The target is the thioredoxin-like protein YdfQ from Fusobacteriaceae, whose sequence here may be one domain of the whole: MELKEVKKGKFSFVYISRDDCSVCHVLLPKLKKLSERYPKADFIGIDLEVVPQAAGEFSVFSIPALIVYSEGKELYRGARFFNMGELEGKLDRYYSAIFD

The binder is a minibinder of 86 residues, and its starting sequence is: SEEELIEEKIKELLKREFSKEDVERIVRIAIALYREMKKIKNPKKKYLKLYIKKGGRWIVIIILYRGGVAVASSEKAAEKLAKKLQ

Predicted starting complex, target first:
Amino acid sequence: MELKEVKKGKFSFVYISRDDCSVCHVLLPKLKKLSERYPKADFIGIDLEVVPQAAGEFSVFSIPALIVYSEGKELYRGARFFNMGELEGKLDRYYSAIFD
Amino acid sequence: SEEELIEEKIKELLKREFSKEDVERIVRIAIALYREMKKIKNPKKKYLKLYIKKGGRWIVIIILYRGGVAVASSEKAAEKLAKKLQ
């Protein structure tokens, strides 16, 4: 069982952060609430302090980062600064295409 | 092994609320993360915290470096349970 298992869900939010990152703590509840609009989506939060290998596995160079996967394929990537409206629009399209 | 105990505990705690398929995926993710945490020499933080949403439900899983497992529907509740395992 390897970190790539995290990518294999049908529609998964992968949030890469650290507990000592104040911006990460502000963004996390916003992304959790956003994910609730997509009831079949998974959400997986990973703390780089205890899983530093996630930076390499997910090609994350700055935090906070959100990556969205479907069956191993990366659909979206954002880091540090998020335009929530643009993200929502993309997620609506991806989710509808996968589940409708 | 510690991994086998973690797997059994997660299955026990989640089997009544999630499908077998969902529990198996959660276990695979949890074990993958635990293996990576165990590679760290002298970690400052001796637990991992996993936020999972499945079927519109939130759970928080905390796995201690020594293999104890806490599961709850909120971060604060999971942290409280994990503290009792230490």

The site on the target combines three surfaces. One is the N-terminal stretch from E2 to K8, rich in acidic residues but with L3 and V6 among them. The second is the strand from D42 to D47, with the loop residues Y38, P39 and A41 leading into it and the helix residues K32, S35 and E36 nearby. The third is the patch formed by V50, V51, P52 and Q53. The binder's second helix, which includes residues 25 to 37, covers the N-terminal stretch and reaches V51, while its first strand, around residues 47 to 54, runs beside the target strand. Every structure and every binding effect described here is computed with a model, and none is measured.

The first mutant carries I31L and A32M, both on helix 2 of the binder. In the starting design, I31 lies against the target's M1, and A32 touches M1 and E2. The pair is expected to hurt. L31 has no lasting contact with the target, M32 reaches E2 and L3 but leaves M1, and nearby L33 loses its hold on I46. A likely reason is that the longer methionine crowds a place that suits a small residue, though the two replacements are not separated. The starting design remains the current lead.

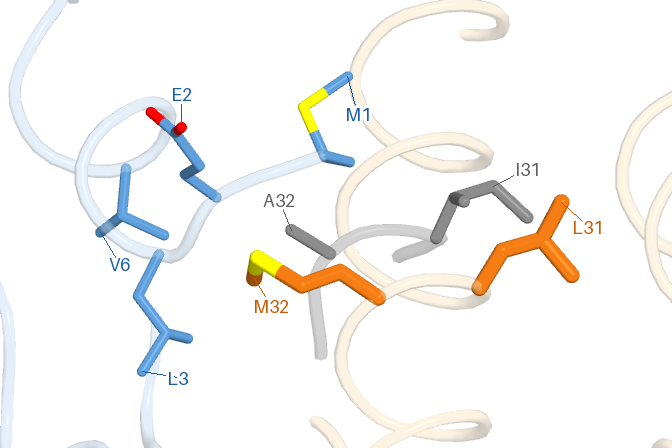
Close-up of I31L and A32M, with the old side chains in gray, the new ones in orange and the target's M1, E2, L3 and V6 in blue. Dashes in these pictures mark polar contacts in a single prediction; the text follows the consensus of the predictions, so the two can differ.

The next mutant combines L33W, on helix 2, with Y51W, on strand 1. L33 sits against the target's I46 and V51, and Y51 against G45. Together the replacements are expected to hurt badly, and neither is kept. Yet the contacts multiply: W33 touches L3, V6, I46, V51 and F58, while W51 reaches L28 and G45 and pairs with G45 through the backbone. The contact list therefore does not explain the result; the sheer bulk of two added indoles may be the problem.

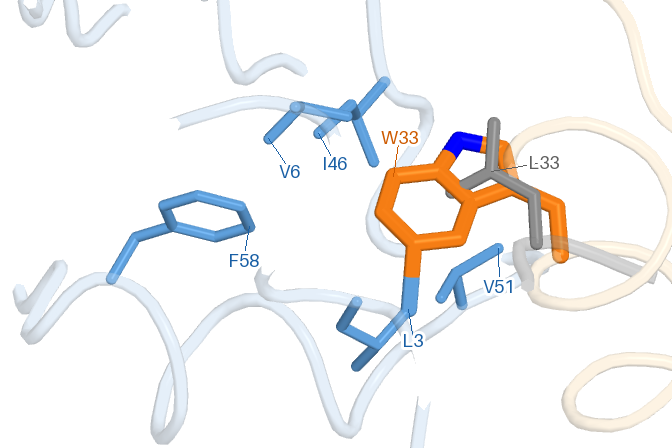
Close-up of L33W beside the target's L3, V6, I46, V51 and F58.

I40V and Y51I come together in the following mutant. I40, in the loop after helix 2, rests against the target's V50 and P52; Y51 again starts from its contact with G45. This pair is expected to help, and both replacements enter the current lead. V40 keeps P52 but lets go of V50, and I51 gives up side-chain packing while its backbone hydrogen-bonds with that of G45. Smaller side chains may simply fit better here, but the gain belongs to the pair and cannot be divided.

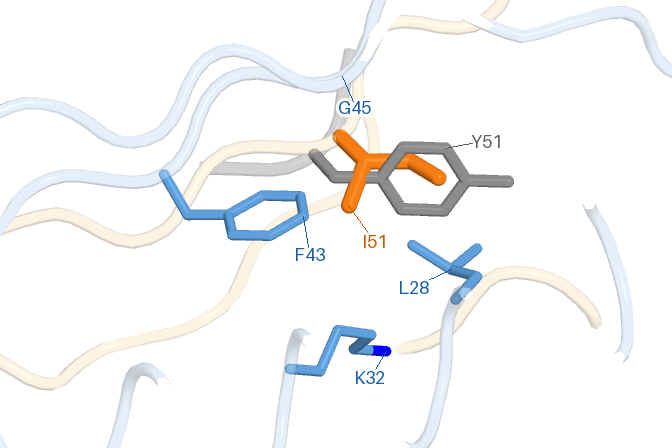
Close-up of Y51I near the target's L28, K32, F43 and G45.

K53Y is tested alone on this new lead. K53, on strand 1, uses its side chain to hydrogen-bond to the target backbone at S35, Y38 and A41, lies against S35 and F43, and pairs with F43 through its backbone. The replacement is expected to hurt badly, so lysine stays. Y53 preserves the backbone pairing and the contact with F43, and adds E36, but all three side-chain hydrogen bonds disappear. Their loss is the likeliest cost, although K54 also leaves D42 and R25 loses its salt bridge with E5.

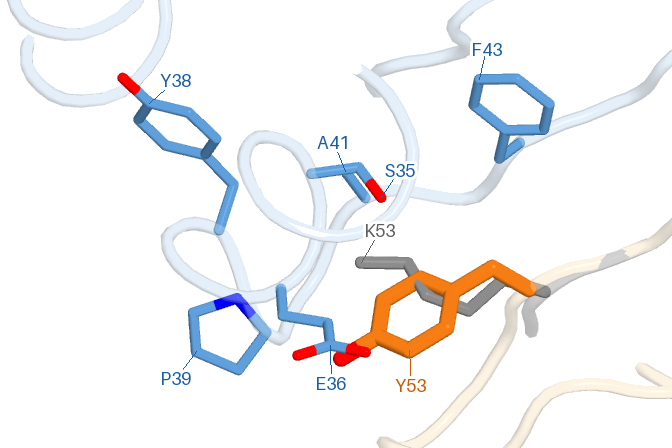
Close-up of K53Y with the target's S35, E36, Y38, P39, A41 and F43.

In the V23I mutant, the altered residue is on helix 2 and has no lasting contact with the target. The replacement is expected to make almost no difference, and the lead stands. I23 does not reach the target either. R25 loses its salt bridge with E5 in this model, apparently without consequence. One extra methylene group away from the interface would be expected to matter little.

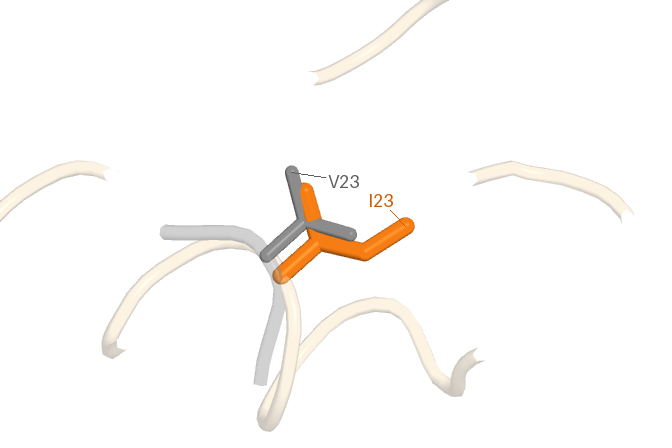
Close-up of V23I, where no target residue is close enough to be drawn.

Another mutant pairs K53I with G56Y. K53 has the hydrogen bonds and packing already described, and G56, in the loop between the binder's strands, makes only marginal contact with the target's P39. The combination is expected to hurt and is not adopted. I53 touches K32 and F43 and keeps the backbone pairing, while Y56 settles against E36; W58, however, loses its hydrogen bond to E36. Isoleucine has no polar group to replace the lysine's hydrogen bonds, which probably contributes, though G56Y may share the blame.

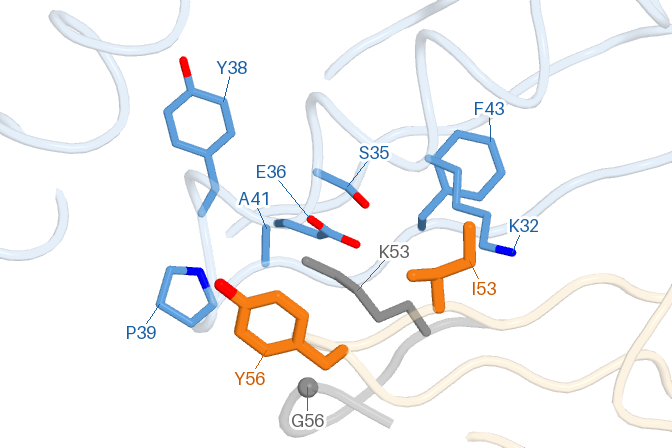
Close-up of K53I and G56Y around the target's K32, S35, E36, Y38, P39, A41 and F43.

K54M replaces the neighboring strand residue. K54 lies against the target's D42 and forms a salt bridge with it. This single replacement is expected to help, and M54 joins V40 and I51 in the current lead. M54 still rests against D42 but without the charge pairing, and K53 gains a side-chain hydrogen bond to S35. Losing a salt bridge would not normally be an advantage; perhaps the second positive charge is dispensable because R25 also pairs with D42.

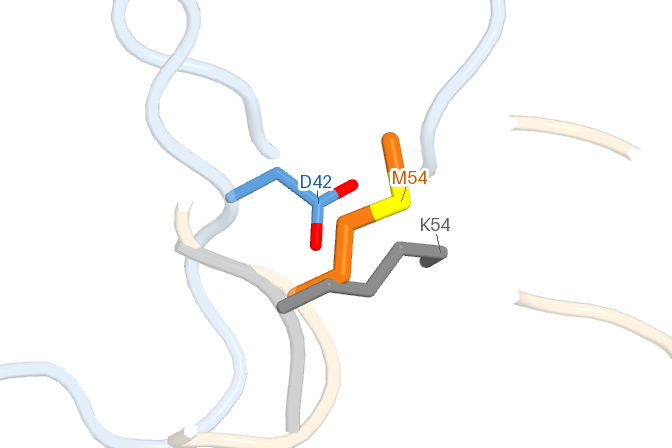
Close-up of K54M against the target's D42.

With M54 in place, K53Y is tried again. K53 now hydrogen-bonds to S35, through both its backbone and its side chain, packs against S35 and F43, and retains the backbone pairing with F43. This time the replacement is expected to be neutral, and the lead keeps its lysine. Y53 spreads over S35, E36, P39 and F43, and W58 also comes to touch S35. The lysine has fewer hydrogen bonds to lose than in the earlier lead, and broader aromatic contact may offset them.

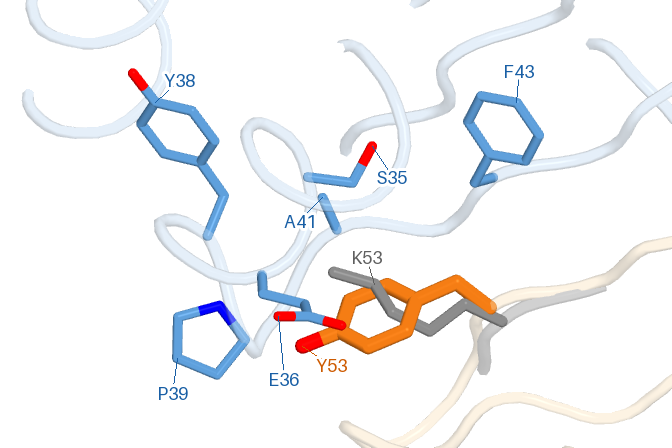
Close-up of K53Y in the later lead, with the target's S35, E36, Y38, P39, A41 and F43.

R35Q and E36D alter two adjacent helix 2 residues. R35 forms a salt bridge with the target's E2, whereas E36 brings a like charge near E2 while packing against L3, V51 and Q53. Together they are expected to change little, and neither is carried forward. Q35 has only a faint contact with M1, and the shorter D36 keeps V51 and Q53 but loses L3. Since the two were modelled together, small opposing effects could be hidden.

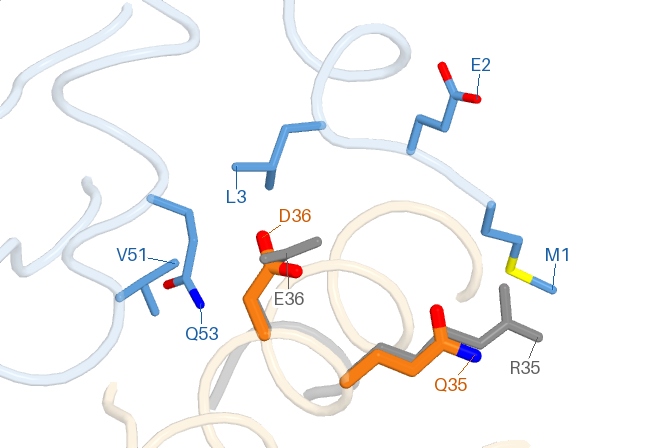
Close-up of R35Q and E36D near the target's M1, E2, L3, V51 and Q53.

The mutant with M37I and K45L changes the end of helix 2 and the loop beyond it. M37 rests against the target's V50; K45 also touches V50 and forms salt bridges with D19 and D47. The pair is expected to hurt, leaving the lead unchanged. I37 and L45 both still touch V50, but the two salt bridges are gone. Removing a positive charge that faces two acids is a plausible cause, though M37I is not ruled out.

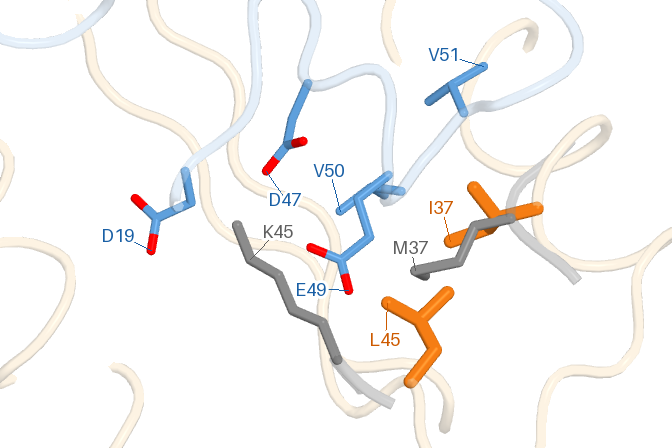
Close-up of M37I and K45L with the target's D19, D47, E49, V50 and V51.

R28Y and I29A sit side by side on helix 2. R28 packs against the target's E5 and forms a salt bridge with it, and I29 lies against I44. This mutant too is expected to hurt, and the lead keeps both original residues. Y28 touches M1 and E5 without a charge to offer, while A29 has no lasting contact. Lost charge pairing and lost hydrophobic bulk are both reasonable explanations, and the pair cannot distinguish them.

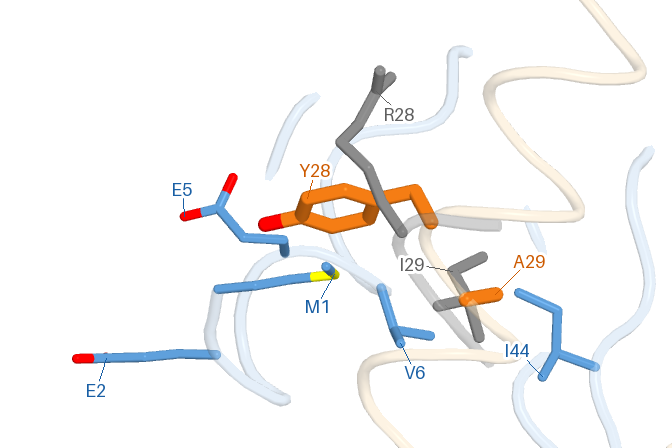
Close-up of R28Y and I29A with the target's M1, E2, E5, V6 and I44.

I31V revisits a helix 2 position that has no lasting target contact in the current lead. The replacement is expected to be neutral, and isoleucine remains. V31 makes no lasting contact either, so a slightly smaller side chain seems to leave the interface as it was.

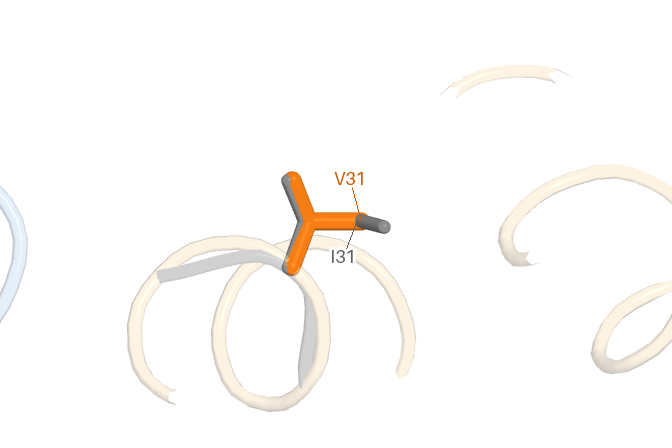
Close-up of I31V, with no target residue close enough to be drawn.

E36W puts a large aromatic residue where E36 sits near E2 and packs against L3, V51 and Q53. It is expected to have no clear effect and is not adopted. W36 keeps those three packing contacts, adds A54 and E57, and hydrogen-bonds to Q53 through its own backbone, while I29 loses I44. The broader contact and the removal of a like charge might have promised more; the contacts do not show why they bring no gain.

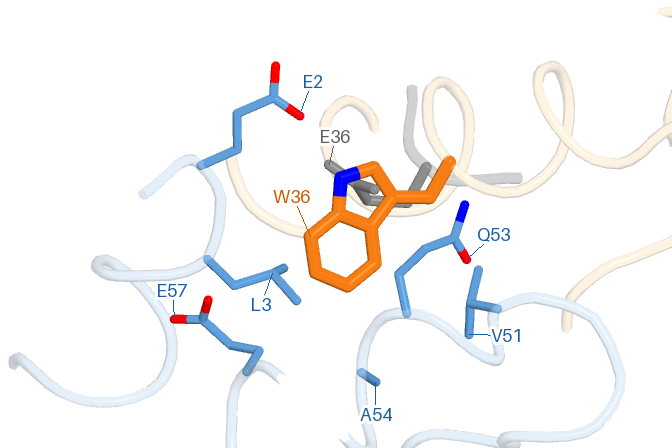
Close-up of E36W among the target's E2, L3, V51, Q53, A54 and E57.

R35E and K45R are modelled together. R35 pairs with the target's E2, and K45 with D19 and D47 while touching V50. The outcome is expected to be level with the lead, which does not change. E35 has no lasting contact, whereas R45 keeps both salt bridges and the V50 contact and adds a salt bridge with E49. Arginine preserves the positive charge at 45, which may balance the pairing lost at 35.

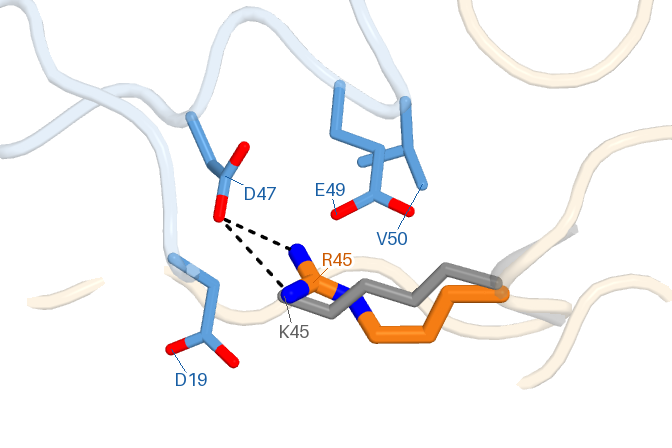
Close-up of K45R facing the target's D19, D47, E49 and V50.

M37K is combined with Y47R. M37 packs against the target's V50, and Y47, on strand 1, lies at the fringe of D19 and V50. This mutant is expected to perform much like the lead, and neither replacement is retained. K37 still touches V50, and R47 has only slight contact with it. The long lysine chain can evidently cover V50 much as methionine does.

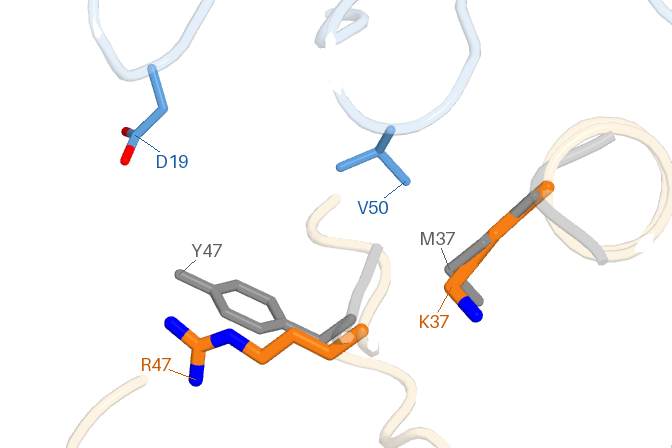
Close-up of M37K and Y47R with the target's D19 and V50.

R25N and G55N come next. R25, on helix 2, hydrogen-bonds through its side chain to the backbone of the target's V6 and forms a salt bridge with D42; G55, in the loop between strands, is only marginally near D42. The pair is expected to hurt, and the lead is retained. N25 has no lasting contact, and N55 skirts P39 and D42. Asparagine is shorter and uncharged, so losing the arginine's links is the likely cause, though G55N was not tested separately.

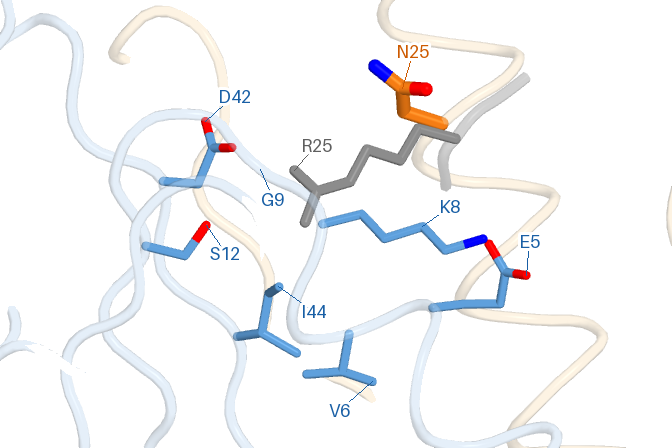
Close-up of R25N with the target's E5, V6, K8, G9, S12, D42 and I44.

Y47F removes just the hydroxyl group from Y47, whose contact with D19 and V50 is slight. It is expected to be neutral, and tyrosine stays. F47 keeps a slight contact with V50 only. At such a marginal position, the hydroxyl appears to contribute little.

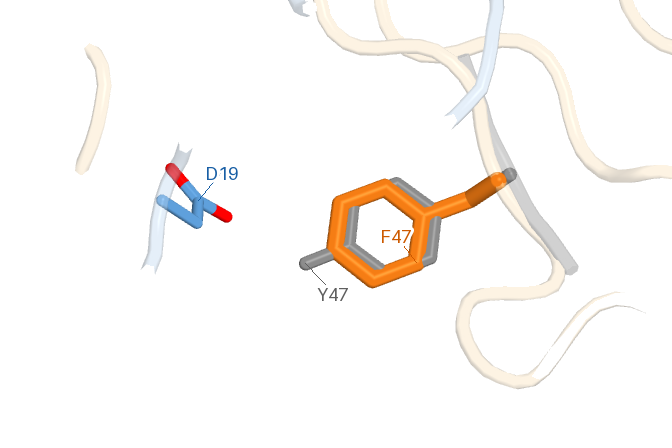
Close-up of Y47F near the target's D19.

Y47V is joined with K53Y in a further mutant. Y47 has the same fringe contacts, and K53 the same hydrogen bonds to S35, packing and backbone pairing with F43. The pair is expected to make no real difference, and the lead stays as it is. V47 just reaches V50, while Y53 packs against E36 and F43 and keeps the backbone pairing. New salt bridges, from K45 to E49 and from E75 to K32, may help offset the lost lysine hydrogen bonds.

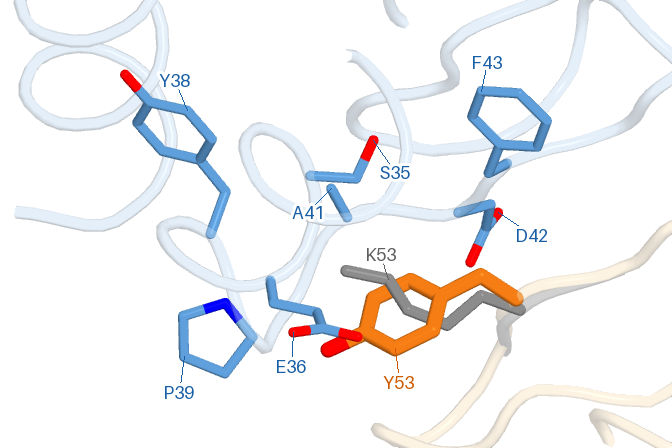
Close-up of K53Y, from the mutant with Y47V, near the target's S35, E36, Y38, P39, A41, D42 and F43.

The best design is thus the starting one with I40V, Y51I and K54M, and it is predicted to be far better than the start: SEEELIEEKIKELLKREFSKEDVERIVRIAIALYREMKKVKNPKKKYLKLIIKMGGRWIVIIILYRGGVAVASSEKAAEKLAKKLQ

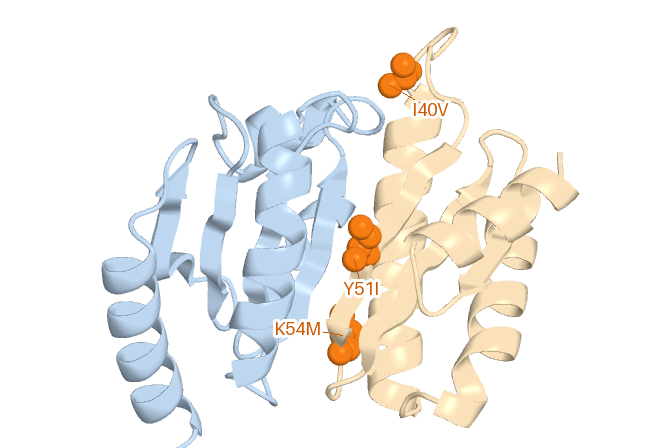
The whole final complex, with the target in pale blue, the binder in pale orange and the side chains that differ from the start as orange spheres.

What the predictions favor is a binder that answers this target's acids with well-placed positive charges and covers its hydrophobic patches with side chains of moderate size. Position 25 appears to need an arginine for V6 and D42, and position 45 a lysine or arginine for D19 and D47; the replacements that removed these charges were expected to hurt, although each came with a partner. R28 and I29 look worth keeping as a unit, the first for E5 and the second for I44. Leucine at 33 covers I46 and V51, and tryptophan there, tested only alongside Y51W, is best avoided. A small residue at 32 also seems prudent.

Along the strand, isoleucine at 51 with valine at 40 is favored as a pair, and methionine at 54 is favored on its own. Position 53 depends on its surroundings: lysine is the safe choice, tyrosine is predicted to be costly beside K54 but tolerable beside M54, and isoleucine looks unfavorable in the one pair that included it. Positions 23 and 47 offer freedom for the changes tried, as does 31 for valine. Positions 35 and 36 also tolerate variation, though mostly on the evidence of paired replacements. The broadest lesson is that more contact is not automatically better: tryptophan at 36 gains neighbors without a predicted benefit, and the tryptophans at 33 and 51 gain them with a large predicted loss.